# Designing a nanobody against a Roseobacteraceae ester cyclase

A leucine in a short loop between two strands is the landmark of this site on a Roseobacteraceae ester cyclase. Near it lie a phenylalanine and the target's greasy, acid-tipped C-terminal tail. All structures and binding outcomes here are computed, and none comes from an experiment.

Target: MAHGEAQIGPEGYLADYHRWRAAFPDGQVKVVNVITGGDGPDGWAVVEFLNRGTQTGPLHSTLGEFPRSGRRMEVRYCSVMRVQDGKVVEGRDYFDSASIARQLGLVD

Starting nanobody: QVQLVESGGGLVQAGASLRLSCAASGSFDSSGIRLMGWYRQAPGKQRELVAAIIIGNGATNYADSVKGRFTISRDRAKNMVYLQMNSLKPEDTAVYYCNFRNNLFRRASESWGQGTQVTVSS

Backbone model:
């Protein structure tokens, strides 16, 4: 399974979410598993997601926008989150980026 | 591990055309995106994006300042990317750098060429 860079803090998560929603306006996120550890408002969580959608919006990158592909995408990913005072303060997403790229027609 | 070599720069008069080439070689992650593009940097200014292309599907993106004048294209078999620069203006004067990435969102695993000078005289 390929891994992306870790997102740190809630600002990073929000930016990724907005890029996701822009590219996949019909996007569906299903929580398939939740594992928690620690005491009360402090600790960590691991959440497994199933993401589905059709790329009918642009892909926003650090090199600008790329047009919609019209292709469907389905991927599982795993978020490992650090929780402090009931808030997510750090997180890492693990997902198969090669599968995403292939499904969207971005690789040969 | 990806090496990039630019060519095609030079001195031209305003209104003229130039075609830049970027040859990519080395080890590629065949399971990743091949995102290639051109940046430019004028003296005393920050490096700025000019154009980018996703090798797999040919999708492109251009800076507003070059839209309609510059065209990025690729030859997938030769791992080449080209920048056709038409209607050149003195403000296009810069060193042009080729860039390669395996992803759309992160700069990790980014590779740069050494650059080729483009000078546009009035």
């Amino acid at each position: 399974m390929a891994h992306g860079e870790a997102q740190i803090g809630p600002e990073g998560y929000l930016a990724d979410y907005h890029r996701w929603r822009a590219a996949f306006p019909d996007g569906q996120v299903k929580v398939v598993n939740v594992i928690t550890g620690g005491d009360g408002p402090d600790g960590w969580a691991v959440v497994e997601f199933l993401n589905r959608g059709t790329q009918t919006g642009p892909l926003h990158s650090t090199l600008g926008e790329f047009p919609r592909s019209g292709r469907r995408m389905e991927v599982r990913y795993c978020s490992v989150m650090r929780v402090q005072d009931g808030k997510v303060v750090e997180g890492r997403d693990y997902f198969d980026s090669a599968s995403i790229a292939r499904q969207l027609g971005l690789v040969d | 591990q990806v090496q990039l070599v630019e060519s095609g720069g030079g001195l031209v008069q305003a209104g003229a055309s130039l075609r830049l080439s970027c040859a990519a070689s080395g080890s590629f992650d065949s399971s990743g995106i091949r995102l290639m593009g051109w940046y430019r940097q004028a003296p005393g200014k920050q490096r700025e994006l000019v154009a980018a292309i996703i090798i797999g599907n040919g999708a492109t993106n251009y800076a507003d300042s070059v839209k309609g004048r510059f065209t990025i294209s690729r030859d997938r078999a030769k791992n080449m990317v080209y920048l056709q620069m038409n209607s050149l203006k003195p403000e296009d004067t810069a060193v042009y750098y080729c860039n390669f990435r395996n992803n759309l969102f992160r700069r990790a695993s980014e590779s740069w060429g050494q650059g080729t000078q483009v000078t546009v005289s009035s």

Numbering runs sequentially along each chain, without an antibody scheme. At the start, target Leu63 meets binder Leu35, Tyr39, Leu49, Ala52 and Arg101. Binder Ile54 bridges target Phe66 and Leu106, while binder Arg34 and Arg76 pair with target Asp108.

Each variant is compared with the template, the best design so far. Replacements are always in the binder, and they come in pairs, so single effects can only be inferred.

## Ala52Trp and Arg101Ile

Ala52 in CDR2 and Arg101 in CDR3 both touch target Leu63, and Arg101 hydrogen-bonds to target Thr62. Predicted affinity is lower, with no reliable placement of the binder. Tryptophan may crowd Leu63, and isoleucine's side chain cannot hydrogen-bond.

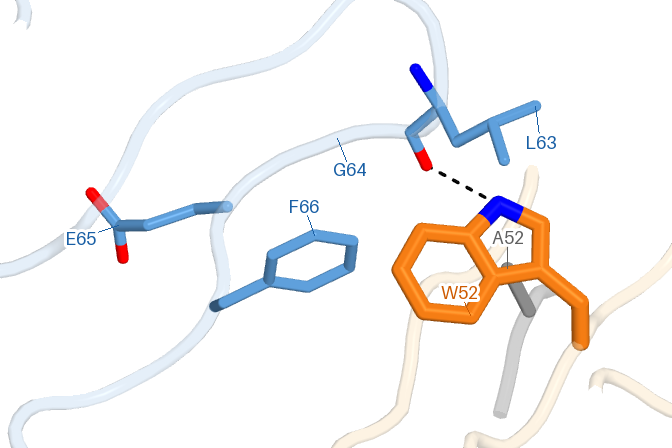
Ala52Trp beside target Leu63 to Phe66, with the old side chain gray, the new one orange and target residues blue. These views use one predicted model apiece and draw its polar contacts as dashes; only those that persist from model to model count as bonds in the text.

## Arg34Lys and Ile54Trp

Arg34 in CDR1 forms a salt bridge with target Asp108, and Ile54 in CDR2 lies against target Phe66 and Leu106. The pair is predicted to be deleterious, and the binding geometry becomes uncertain. Lysine keeps the charge, so tryptophan's bulk is the likelier problem.

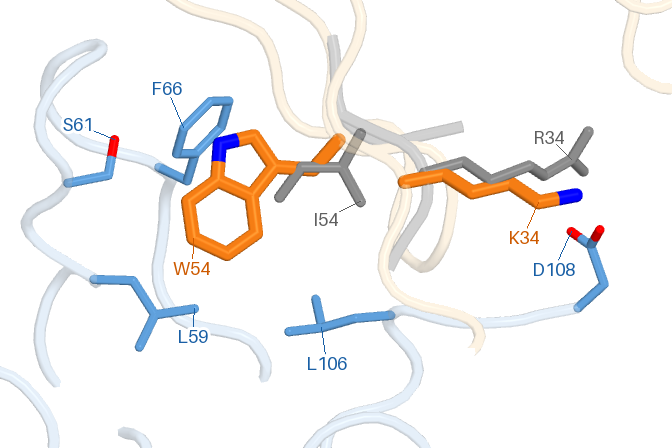
Arg34Lys and Ile54Trp laid onto the earlier pose, near target Phe66, Leu106 and Asp108.

## Ser31Phe and Arg106Ala

Ser31 in CDR1 grazes target Ala98 and Val107, while Arg106 in CDR3 rests against target Glu5. Computed binding is about level. Both new side chains make only glancing contacts, suggesting peripheral positions, and the binder loses its Ala52 contact with target Leu63.

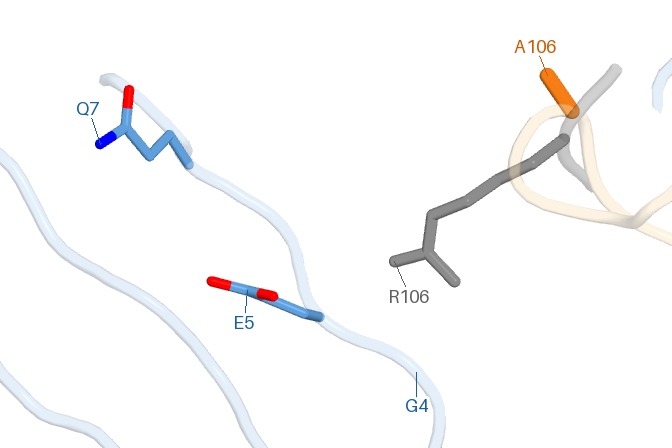
Arg106Ala near target Gly4, Glu5 and Gln7.

## Ser31Phe and Ala108Lys

Ser31 only skims the target, and Ala108 in CDR3 has no lasting contact. The combination is predicted to be neutral. Phe31 now settles against target Ala98, but Lys108 finds no partner and binder Leu104 leaves target Leu59, perhaps offsetting any gain.

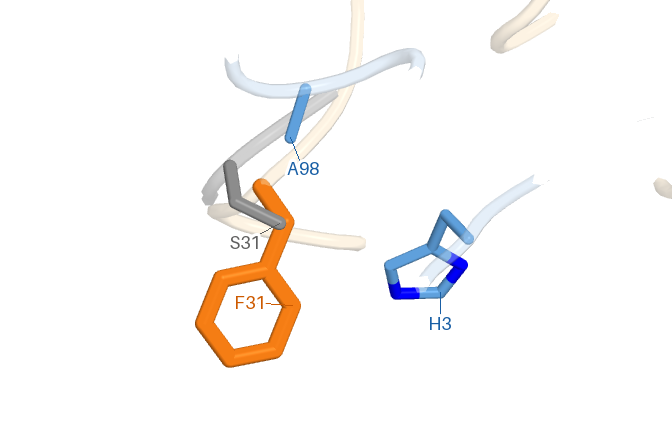
Ser31Phe near target His3 and Ala98.

## Arg106Glu and Ala108Asn

This variant reverses the charge that touches target Glu5 and makes the unengaged Ala108 polar. Predicted affinity hardly moves. Glu106 brushes target His3 and Glu5, Asn108 stays free, and binder Leu104 loses its backbone hydrogen bond to target Thr62. Charge at 106 seems to matter little.

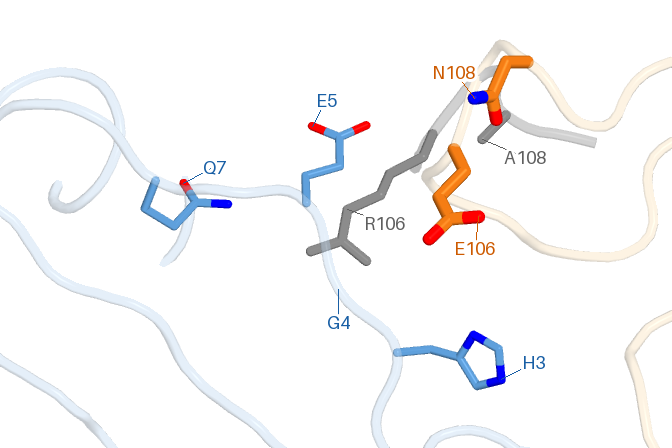
Arg106Glu and Ala108Asn near target His3, Glu5 and Gln7.

## Arg34Pro and Asn61Ile

Arg34 pairs with target Asp108, while Asn61 in CDR2 hydrogen-bonds to the target's Leu63 backbone and lines Gly64 to Phe66. The replacements are predicted to be tolerated. Both polar links disappear, as do binder Tyr39 and Ala52 contacts with Leu63. Ile61 covers target Leu63 to Phe66, so nonpolar burial may compensate.

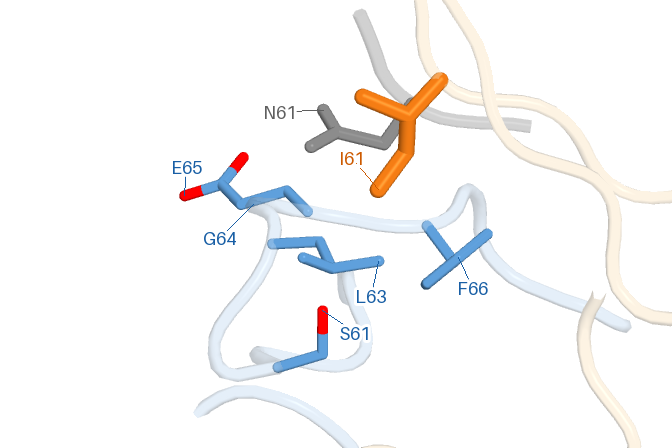
Asn61Ile alongside target Ser61 and Leu63 to Phe66.

## Ala59Val and Arg106His

Ala59 in CDR2 sits against target Phe66 and Pro67, and Arg106 against target Glu5. This variant is predicted to bind worse and yields no trustworthy pose. Since 106 accepts other side chains, a branched valine crowding position 59 is the more plausible cause.

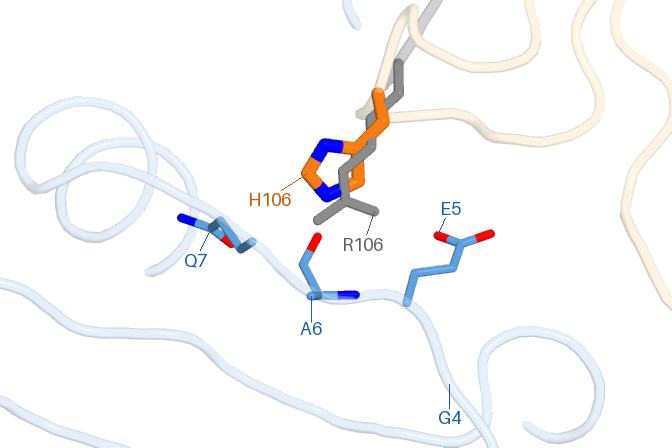
Arg106His near target Gly4 to Gln7.

## Leu104Ile and Phe105Met

In CDR3, Leu104 touches target Leu59 and Ser61 and bonds backbone to backbone with Thr62. Phe105 meets target Arg19, His60 and Ser61. Computed binding goes down, with no dependable docking. Both replacements remain hydrophobic, so shape may matter here.

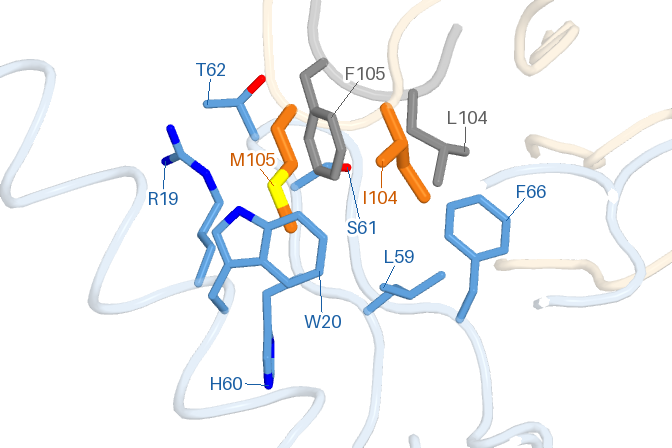
Leu104Ile and Phe105Met near target Arg19 and Leu59 to Thr62.

## Ser30Ala and Gly56Ala

Ser30 in CDR1 has no stable contact, and Gly56 in CDR2 hovers by the target's tail, Gly105 to Asp108. Predicted affinity is much higher, and both replacements enter the template.

Ala30 remains unengaged, while Ala56 nestles against target Leu106 and Val107. Its methyl group probably fills a hydrophobic gap and may also stiffen the loop, although a contribution from Ala30 cannot be excluded.

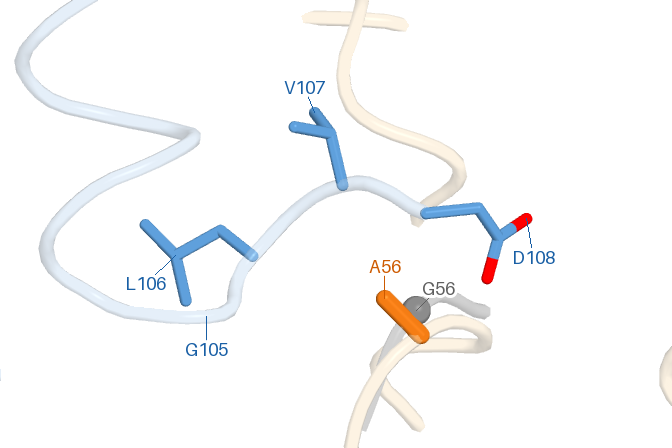
Gly56Ala beside target Gly105 to Asp108.

## Gly32Trp and Ala56Pro

Gly32 in CDR1 grazes target Val107, and Ala56 rests on target Leu106 and Val107. The pair is predicted to be damaging. Trp32 only skims the tail, whereas Pro56 keeps alanine's partners and adds Asp108. The contacts do not explain the decline, though either replacement could strain its loop.

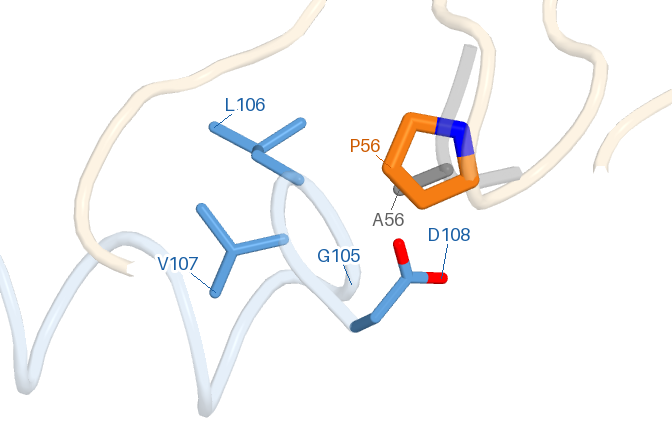
Ala56Pro beside target Gly105 to Asp108.

## Arg34Leu and Leu104Val

Arg34 holds target Asp108, while Leu104 touches target Leu59 and Ser61 and hydrogen-bonds to Thr62. Predicted affinity is lower. The binder shifts, neither new residue keeps a contact, and binder Arg101 also releases Thr62. Because Arg34Pro is tolerated in an earlier pair, the lost CDR3 contacts look more important than the salt bridge.

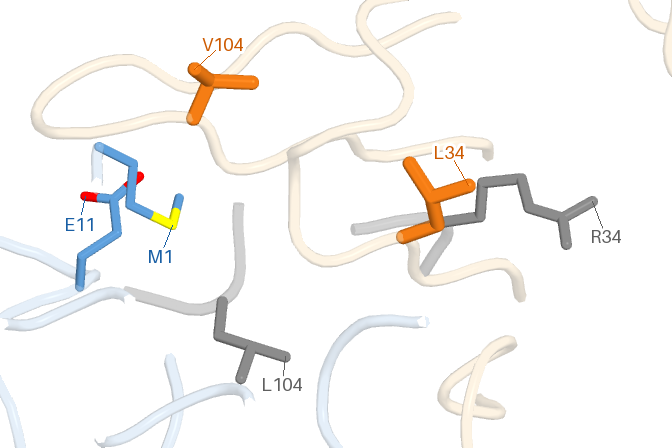
Arg34Leu and Leu104Val, with the old binder laid onto the new pose and target Met1 and Glu11 drawn.

## Gly32Asn and Ile54Leu

Gly32 lies lightly against target Val107, and Ile54 spans target Phe66 and Leu106. Computed binding falls. Asn32 gains nothing, and Leu54 keeps Phe66 but loses Leu106. Moving the branch point away from the backbone may spoil the fit.

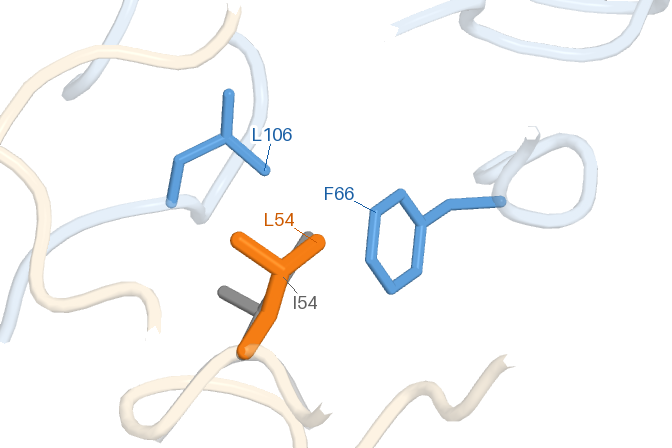
Ile54Leu with target Phe66 and Leu106.

## Ile54Val and Thr60Trp

Ile54 bridges target Phe66 and Leu106, while Thr60 in CDR2 skirts target Glu65 to Pro67. The variant is predicted to bind worse. Val54 keeps both partners, and Trp60 remains marginal. Binder Tyr39 and Ala52 come off target Leu63, which may outweigh new contacts along the tail.

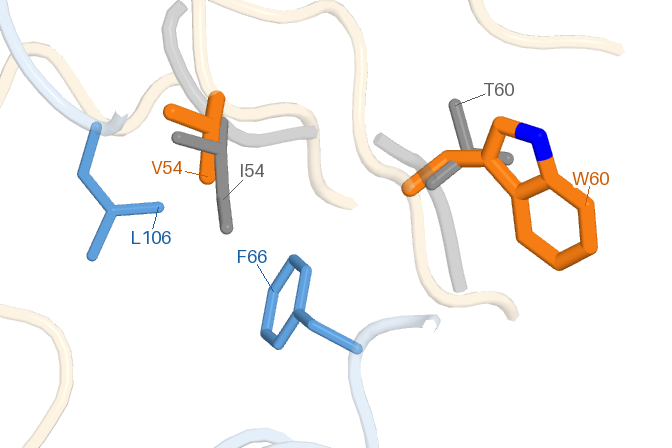
Ile54Val and Thr60Trp with target Phe66 and Leu106.

## Ile54Val and Arg101Lys

Here the same trimming of Ile54 accompanies a change to Arg101, which touches target Leu63 and bonds to Thr62. Together they are predicted to be deleterious. Val54 keeps its partners and Lys101 keeps Leu63, but binder residues 101 and 104 lose their hydrogen bonds to Thr62, apparently without compensation.

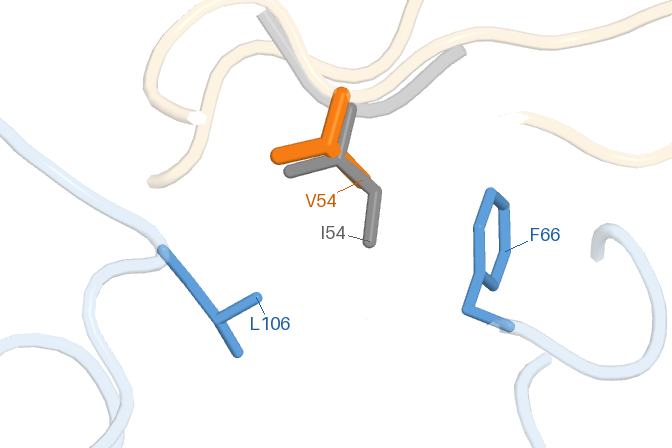
Ile54Val with target Phe66 and Leu106.

## Ile33Met and Arg101Lys

Ile33 in CDR1 contacts target Ala101 and Leu106, and Arg101 engages target Thr62 and Leu63. This pair is predicted to be beneficial and is carried into the template.

The Thr62 bonds vanish again, but Met33 extends to target Val107. Binder Leu104 gains target Phe66, and binder Phe105 gains target Ile100 and Leu106. Given how Lys101 fares alongside Val54, flexible methionine and the extra hydrophobic contact probably make the difference.

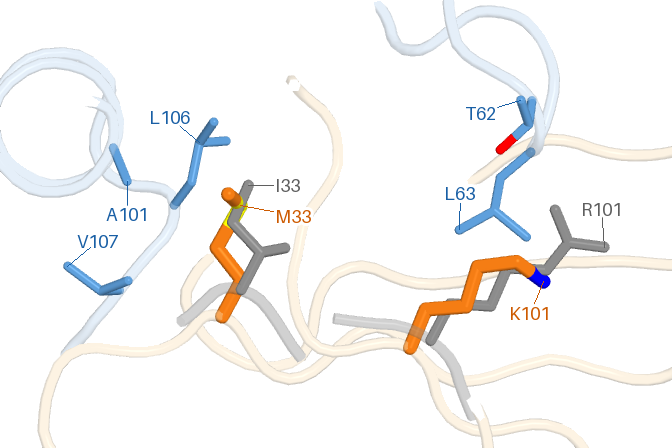
Ile33Met and Arg101Lys with target Thr62, Leu63, Ala101, Leu106 and Val107.

## Gly32Arg and Ile54Leu

Gly32 still brushes target Val107, and Ile54 still joins target Phe66 and Leu106. Computed binding goes down sharply. Arg32 makes only faint contacts with target Ser97 and Val107, and Leu54 again misses Leu106. That repeated loss implicates leucine, though replacing a flexible glycine could also be costly.

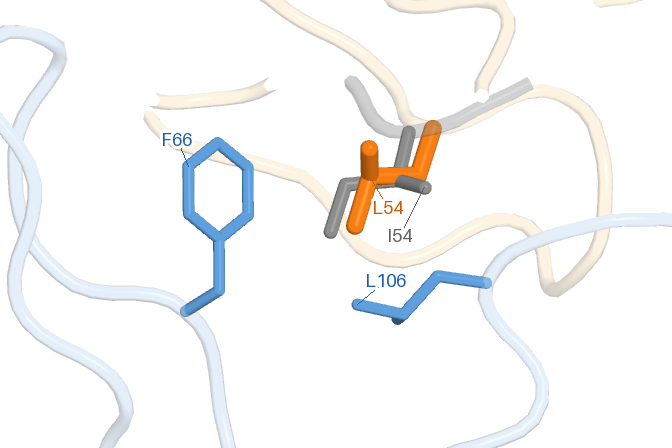
Ile54Leu near target Phe66 and Leu106.

## Leu35Ile and Arg106Met

Leu35 in CDR1 touches target Leu63, and Arg106 now forms a salt bridge with target Glu5. Predicted affinity is essentially unchanged. Ile35 retains Leu63, and Met106 lies against Glu5 without the charge pair, which again suggests that this charge adds little.

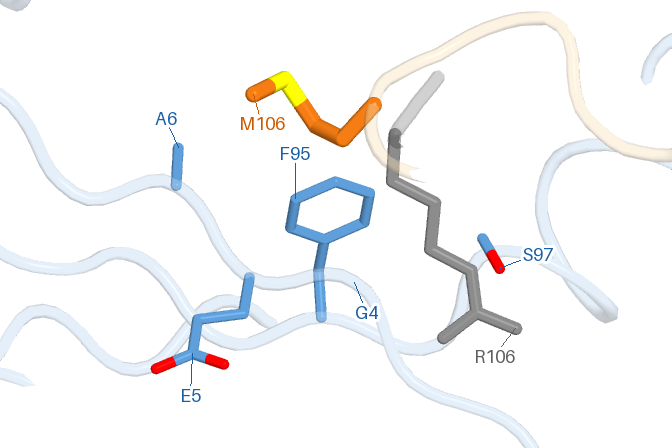
Arg106Met near target Glu5, Phe95 and Ser97.

## Ile54Thr and Asn103Trp

Ile54 sits against target Phe66 and Leu106, while Asn103 in CDR3 only just reaches target Ser97. The variant is predicted to bind better and becomes the template.

The binder repositions. Trp103 covers target Ser61, Leu63 and Phe66 and hydrogen-bonds to Ser61 and Thr62, while binder Leu35, Leu49 and Ala52 leave Leu63. Thr54, branched like isoleucine, keeps both partners. Tryptophan's broad ring and hydrogen bonding plausibly drive the gain on this partly polar surface, but its effect is not isolated.

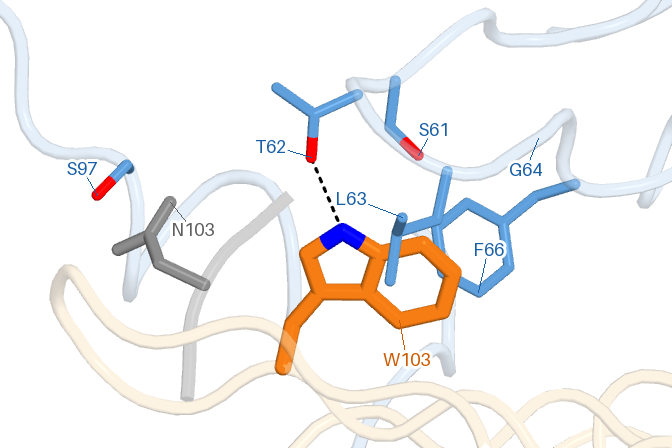
Asn103Trp with target Ser61 to Gly64, Phe66 and Ser97.

## Met33Asn and Ala108Gly

In the shifted pose, Met33 touches target Phe66, Leu106 and Val107, and Ala108 meets target Leu63. Predicted affinity is far lower. Asn33 loses Val107, Gly108 scarcely reaches Leu63, and binder Trp103 drops its bond to target Ser61. A polar amide among greasy residues and a missing methyl group could both contribute.

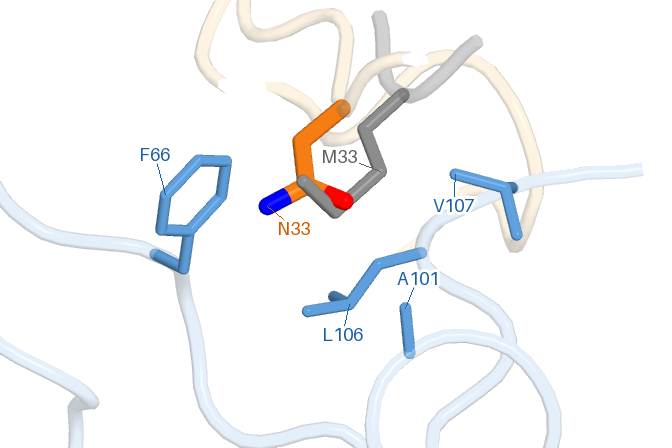
Met33Asn near target Phe66, Ala101, Leu106 and Val107.

## The resulting design

The best design carries Ser30Ala, Ile33Met, Ile54Thr, Gly56Ala, Arg101Lys and Asn103Trp. It is predicted to bind far better than the starting nanobody, although confidence in its modelled interface is only moderate.

Final nanobody: QVQLVESGGGLVQAGASLRLSCAASGSFDASGMRLMGWYRQAPGKQRELVAAITIANGATNYADSVKGRFTISRDRAKNMVYLQMNSLKPEDTAVYYCNFKNWLFRRASESWGQGTQVTVSS

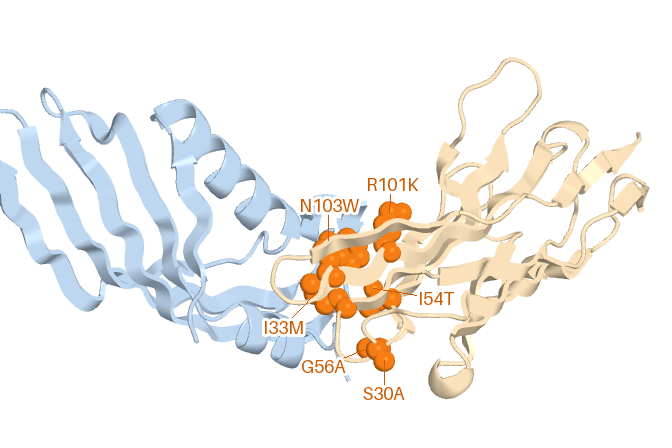
The final complex, with the target pale blue, the binder pale orange and side chains that differ from the start as orange spheres.

## What this target wants

The predictions favor hydrophobic coverage of two neighboring target patches, Leu63 with Phe66 and Leu106 with Val107. On the first, they favor a large hydrogen-bonding aromatic at binder position 103, supported by Leu35, Lys101 and Ala108. On the second, they favor flexible, nonpolar methionine at 33 and small alanine at 56, with binder Asn57 bonding to the adjacent target backbone.

Position 54 bridges the patches. Isoleucine and threonine appear in the favored designs, but similar branching is no guarantee, since both valine variants are predicted to bind worse. Binder Arg34 and Arg76 still pair with target Asp108, although the charges at binder 34 and 106 appear negotiable.

With the caveat that every change is paired, the predictions argue against tryptophan at binder 52 or 54, leucine at 54, replacing Gly32, branching next to the backbone at 59 or 104, proline at 56, and a polar residue at 33 combined with glycine at 108.